User: The target is the CBM20 domain of the Arabidopsis thaliana 4-alpha-glucanotransferase DPE2.

Target sequence: KSSKPMVSISFWIPYFTHWGESLLVCGSAPGLGSGNVKKGLLLKPSQQDDQLIWSGSVSVPPGFSSDYCYYVVDDSKSVLRSEFGMKRKLVVPETLTGGESVHLRDLWQS

Starting minibinder: GIRLKDLYGPVDPDKSDFVIEFILSKGNKVGLLLVYRDKEDKKFYFYAPGKPIIEIEEDQVFDVLERNIAEAEFIEVENPDLFALSYFFKQ

Predicted starting complex, target first:
């Protein structure tokens, strides 16, 4: 149980994968793996209607800042493919007081 | 409270490509910050409840979100647990 203000960051992205593939979020901040995909947030799949949704969350303090990107990885977290384009940016304002949830709804950048 | 879908106001999901759907919640109170691209004119817009929609450039997304989260009011919403996953589907 944390004694300091924390904000939940919820990642959500629809993406079809094949057998043995998973999605993972990696970013520059320590909470998102410090740029090391092996330390990134492994997402969990959920079949919802005709879509495969990948989601997961991390708890971060107000003022948290990171870029991030989605990766398709195998069972050993080796990168099979990654998004094209510039990395996404996430900033959690310092003015938040804790207990908030940020819900990101992303689409894969091809 | 209002319903979650009413937070989206005049924005038509059928005429828009949602680029960033930033949803901030605490208990029953929800803030929505939406960046979308109009399918017809292909320009980017920023919407938050209670404020006029404004046109933005793609490279302004971060600054607009940060400024508006810091100053935005949260709005009381009925049945906020419906927000977590199910209402975020735009099919």
């Amino acid at each position: 149980k944390s004694s300091k203000p924390m904000v939940s960051i919820s990642f959500w992205i629809p993406y079809f994968t094949h057998w043995g593939e998973s999605l993972l979020v990696c970013g520059s901040a320590p909470g998102l793996g410090s740029g090391n995909v092996k330390k990134g947030l492994l997402l969990k799949p959920s079949q919802q209607d005709d879509q495969l949704i990948w989601s997961g969350s991390v708890s971060v303090p107000p003022g948290f800042s990171s870029d991030y990107c989605y990766y398709v990885v195998d069972d050993s977290k080796s990168v099979l493919r990654s998004e094209f384009g510039m990395k996404r940016k996430l900033v959690v304002p310092e003015t938040l007081t804790g207990g908030e949830s940020v819900h990101l709804r992303d689409l894969w950048q091809s | 409270g209002i319903r979650l879908k009413d937070l989206y106001g005049p924005v038509d999901p059928d005429k828009s490509d949602f680029v960033i759907e930033f949803i901030l919640s605490k208990g029953n109170k929800v803030g929505l910050l939406l960046v979308y691209r109009d399918k017809e004119d292909k320009k980017f817009y920023f919407y938050a409840p209670g404020k006029p929609i404004i046109e933005i450039e793609e490279d302004q997304v971060f600054d607009v979100l940060e400024r508006n989260i810091a100053e935005a009011e949260f709005i009381e919403v009925e049945n906020p647990d419906l927000f977590a996953l199910s209402y975020f589907f735009k099919q």

All structures and changes in binding here are predictions, not measurements. Is binding enhanced by the binder swaps E21W and L24W?

Advisor: No, predicted binding is greatly diminished. In the starting binder's first strand, E21 forms a salt bridge with target R105, and L24 rests against target L96 and V102. With the tryptophans, no reliable bound arrangement emerges. Lost charge pairing or crowding could be responsible, and the start remains the best design so far.

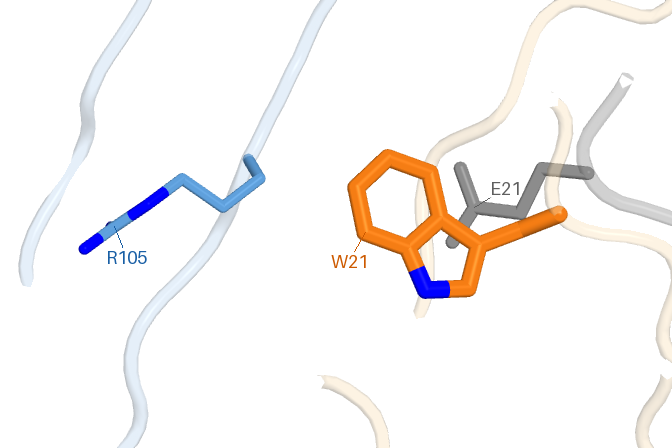
E21W near target R105, with the old binder overlaid on the new pose; the old side chain is gray, the new one orange and target residues blue. Each close-up shows one of several predicted models, with close polar atoms joined by dashes; the text follows the consensus of the predictions, so the two can differ.

User: True or false: a design with I69L and F89L would outperform the start.

Advisor: False, the two are predicted to roughly tie. In the binder's second helix, L69 keeps isoleucine's contact with target P93 and adds V91. Binder loop residue L89 reaches target W12 and R105, where phenylalanine has no steady partner. The added contacts bring no clear benefit, so neither swap is kept.

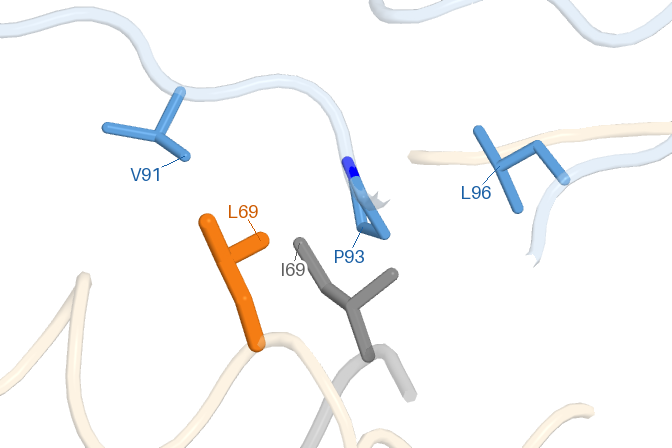
I69L with target V91, P93 and L96.

User: Are K26F and E66Y likely to hurt the interaction?

Advisor: Yes, the prediction is that they probably do. Binder K26 hydrogen bonds to target T97 and the G98 backbone, while F26 only lies against target G99 and E100. Binder Y66 adds hydrogen bonds to the target backbone at K89 and V91, but the binder shifts and its E21 loses the salt bridge to target R105. The losses may outweigh the gains.

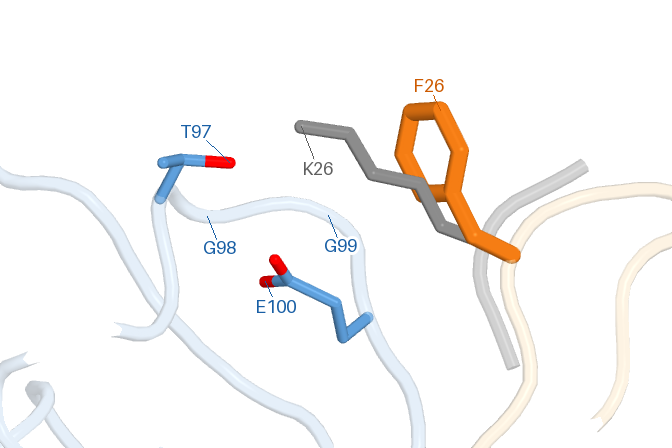
K26F with target T97, G98, G99 and E100.

User: Can a design with I23Q and F88H out-bind the start?

Advisor: No, it is predicted to fall short. Binder I23 pairs backbone to backbone with target H103 and also leans on it, while binder F88 has no lasting contact. The new design cannot be placed with confidence. Glutamine may support the pairing less well than strand-favoring isoleucine, though the swaps are not separated.

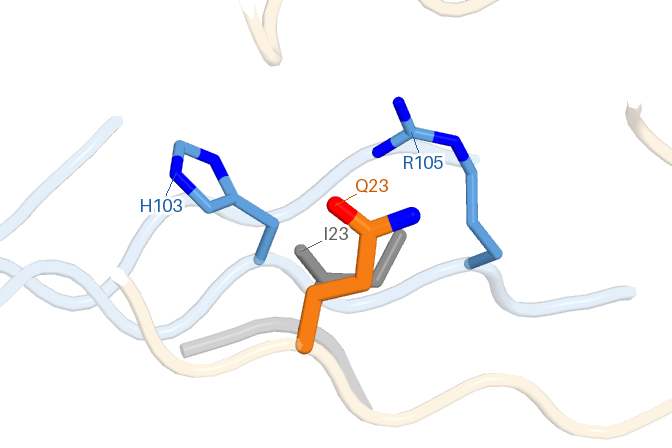
I23Q with target H103 and R105.

User: How should a design with F62Y and E66A rank against the start?

Advisor: Far above it in predicted binding, making it the best design so far. In the binder's second helix, F62 touches only target K89, whereas Y62 lies along target M86, K87, R88 and K89 and hydrogen bonds to R88. Binder A66 only grazes target V91, which the glutamate presses against, and binder V61 gains target M86. Tyrosine's ring and hydroxyl plausibly suit this stretch of long side chains and polar groups, but either swap may contribute.

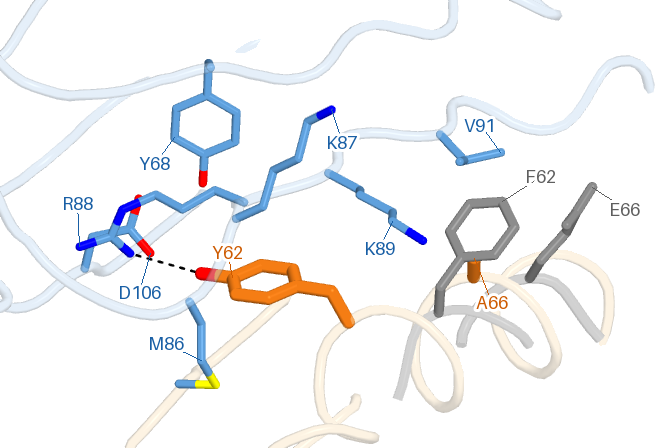
F62Y and E66A with target M86, K87, R88, K89 and V91.

User: Building on that design, is it true that N79G and F89L would leave binding unaffected?

Advisor: Yes, predicted binding is essentially unaffected. Both sit in binder loops. Position 79 has no steady contact before or after, and either residue at 89 just brushes target R105. Neither swap is carried forward.

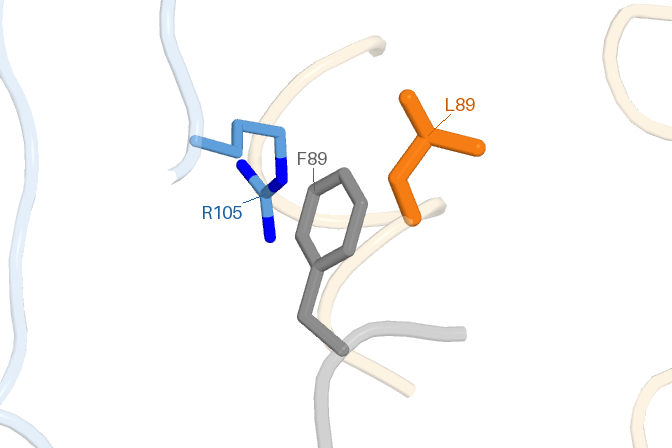
F89L near target R105, with the old binder overlaid on the new pose.

User: Is binding enhanced by S25R and F89D?

Advisor: No, it is predicted to be essentially unaltered, so both are set aside. Binder R25 loses serine's hydrogen bond to target H103 but keeps the backbone pairing with target S101, suggesting that the serine's bond is dispensable. Binder D89 gives up only a faint contact with target R105.

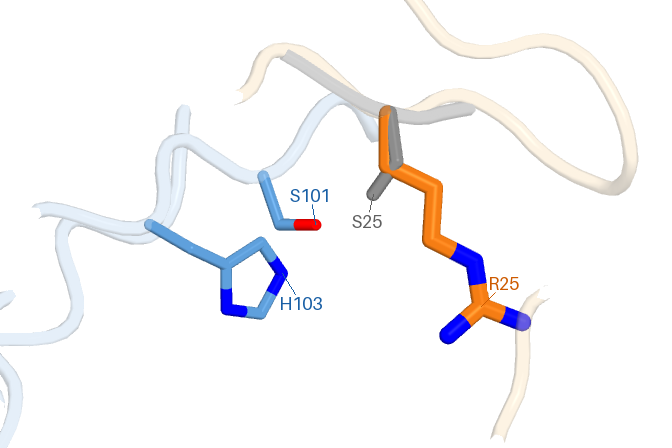
S25R with target S101 and H103.

User: True or false: L24I with Y62N would outperform the best design so far.

Advisor: False, it is expected to underperform. Binder I24 retains target V102 and adds E100. Binder N62 touches target K89 and hydrogen bonds to the K87 backbone, but lacks tyrosine's contacts with target M86 and R88. Losing the broad ring is the likelier cause.

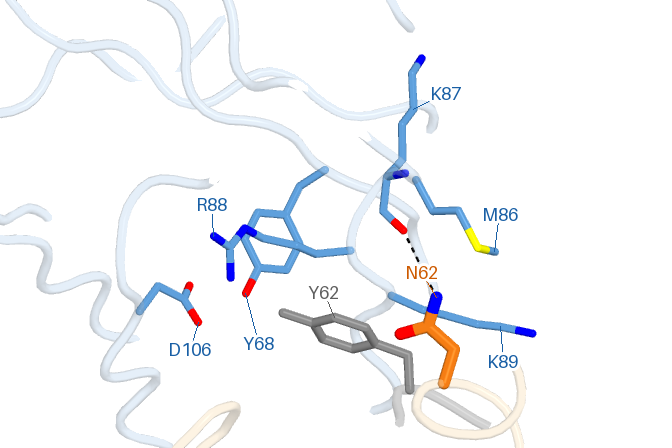
Y62N with target M86, K87, R88, K89 and D106.

User: Are L24G and Y62D likely to hurt the interaction?

Advisor: Yes, predicted binding suffers badly. Binder L24's contact with target V102 and binder Y62's spread across target M86 to K89 give way to a complex too uncertain to read. Glycine removes a hydrophobic side chain and can loosen a strand, while aspartate replaces a ring with a short, charged group. Either could do the damage.

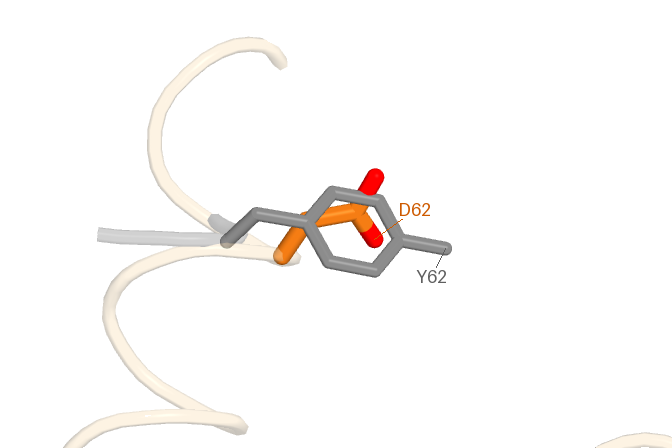
Y62D, with the old binder overlaid on the new pose and no target residue near enough to draw.

User: Can S25Y with I69Y out-bind the best design so far?

Advisor: No, it falls far short in the prediction. Beforehand, binder S25 hydrogen bonds to target S101 and H103, and binder I69 sits on target V91 and P93. Afterward, there is no dependable placement. A bulky ring may fit poorly at one or both sites, but the contacts cannot say which.

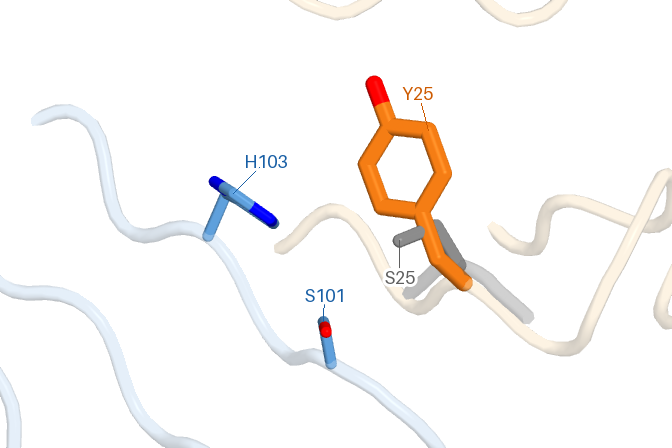
S25Y with target S101 and H103.

User: Where should L24I with S25K rank against the best design so far?

Advisor: About level in predicted binding, so it is not adopted. Binder I24 touches target V102 as leucine does. Binder K25 stays paired with target S101 and rests on H103 instead of hydrogen bonding to it. That L24I is tolerated here points to Y62N as the trouble in their shared design.

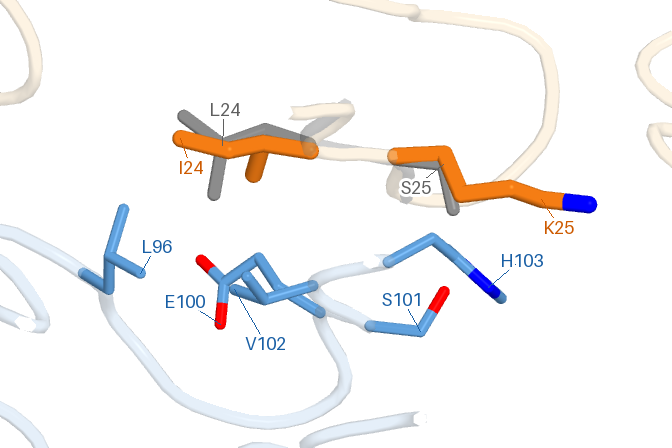
S25K and L24I with target L96, E100, S101, V102 and H103.

User: Is it true that S25K and I69L together would leave binding unaffected?

Advisor: No, predicted binding rises, and this becomes the best design so far. Binder K25 keeps only the backbone bond to target S101, and binder L69 keeps target P93 while leaving V91. The gains lie elsewhere: binder K26 forms a salt bridge with target E100, binder Y62 hydrogen bonds to target D106, and binder A66 meets target K89. Each swap also appears in an earlier tie, so the benefit may depend on how the combination seats the binder.

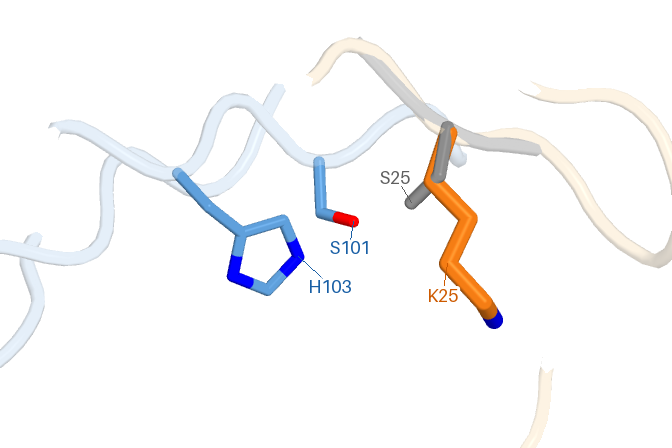
S25K with target S101 and H103.

User: From there, is binding enhanced by K26R and F83A?

Advisor: No, computed binding is about the same, and neither is kept. Binder R26 preserves the salt bridge to target E100 but loses lysine's hydrogen bonds to target T97 and G98, so the positive charge may be enough. In the binder's third helix, F83A removes a marginal contact with target R105.

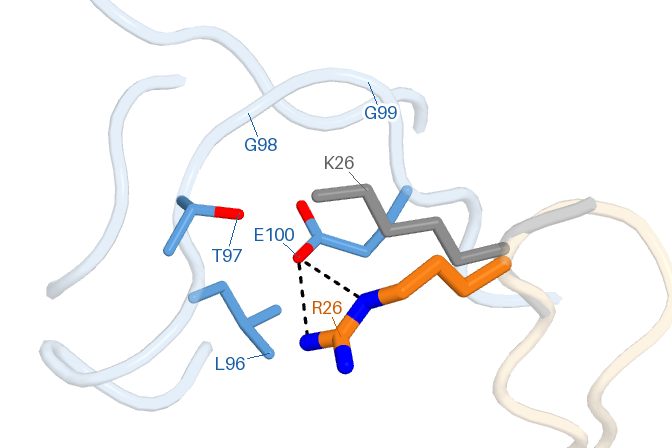
K26R with target T97, G98, G99 and E100.

User: True or false: V19L with I20H would outperform the best design so far.

Advisor: False, they are expected to tie, so the swaps are dropped. Either residue at binder position 19 only skims target R105, D106 and L107. Binder H20 turns a glancing contact with target D106 into a hydrogen bond, perhaps offset by the loss of the salt bridge to target E100 and some packing on target M86.

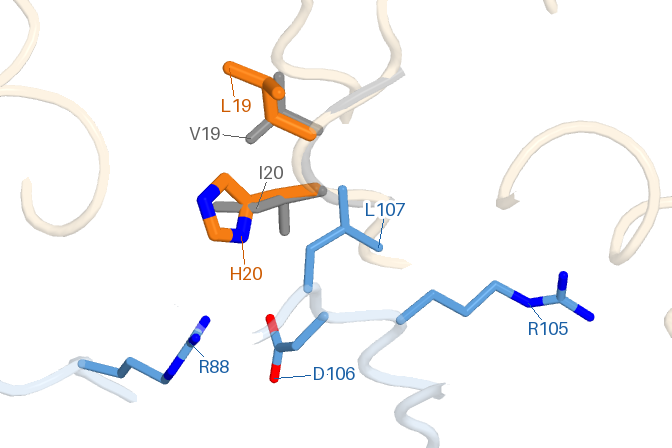
I20H and V19L with target R88, R105, D106 and L107.

User: Are K25R and Y87E likely to hurt the interaction?

Advisor: No, they are predicted to help, and both are carried forward. Binder R25 makes the same backbone bond to target S101 as lysine, and position 87, in the binder's third helix, has no steady target contact either way. The contacts do not explain this gain.

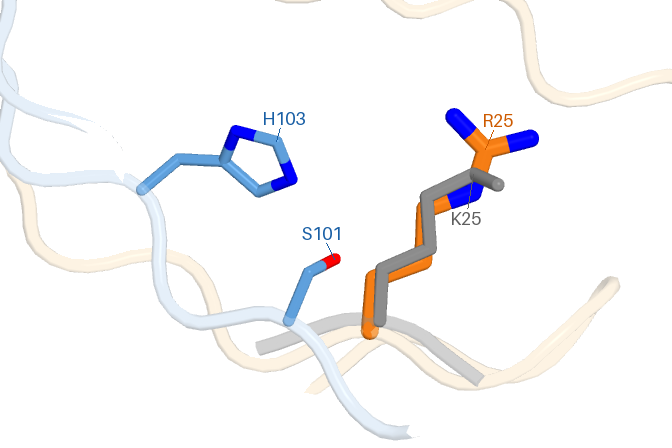
K25R with target S101 and H103.

User: Can R25T with L69W out-bind that design?

Advisor: No, its predicted binding is weaker. Binder T25 adds a hydrogen bond to target H103, and binder W69 spreads from target P93 onto L90, V91, V92 and V102. However, binder L24 loses target L96, and binder A66 loses target K89. The large ring may disturb neighboring packing, or losing arginine may matter.

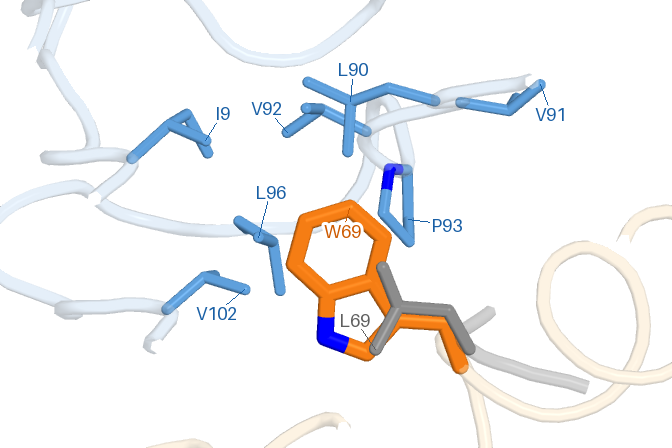
L69W with target L90, V91, V92, P93, L96 and V102.

User: Which design is best overall, and what does this target want from a binder?

Advisor: The best carries S25R, F62Y, E66A, I69L and Y87E, and is predicted to bind far better than the start.

Its sequence: GIRLKDLYGPVDPDKSDFVIEFILRKGNKVGLLLVYRDKEDKKFYFYAPGKPIIEIEEDQVYDVLARNLAEAEFIEVENPDLFALSEFFKQ

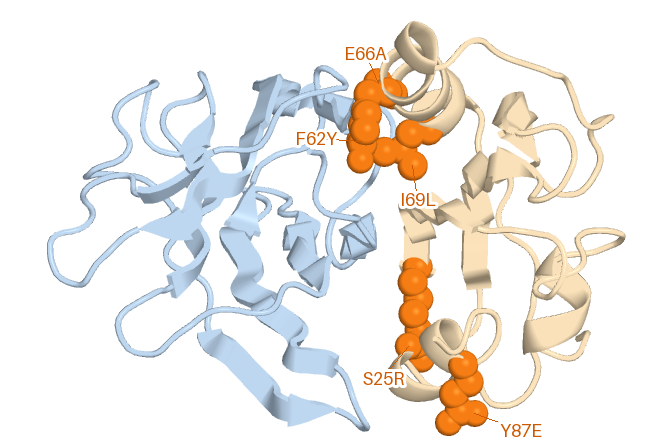
The whole final complex, with the target pale blue, the binder pale orange and side chains that differ from the start as orange spheres.

The predictions favor a binder strand whose positions 21, 23 and 25 pair with the target backbone at R105, H103 and S101. Along it, they favor hydrophobic F22 against target L104, isoleucine at 23, leucine or isoleucine at 24, and lysine or arginine at 26 facing target E100. Binder position 25 accepts serine, lysine or arginine, with arginine in the best design.

On the binder's second helix, they favor tyrosine at 62, lying on target M86 to R88 and hydrogen bonding to target R88 and D106. It comes with a small alanine at 66, a leucine at 69 against target P93, and binder D63 paired with target K89. Binder loop positions 79 and 89 appear to matter little.

Designs with short polar residues at binder position 62, glycine or tryptophan at 24, glutamine at 23, or large aromatics at 21, 25, 69 and probably 26 all fare worse in the predictions. Each of those swaps comes with a partner, so the individual blame is inferred, but the predictions favor avoiding them.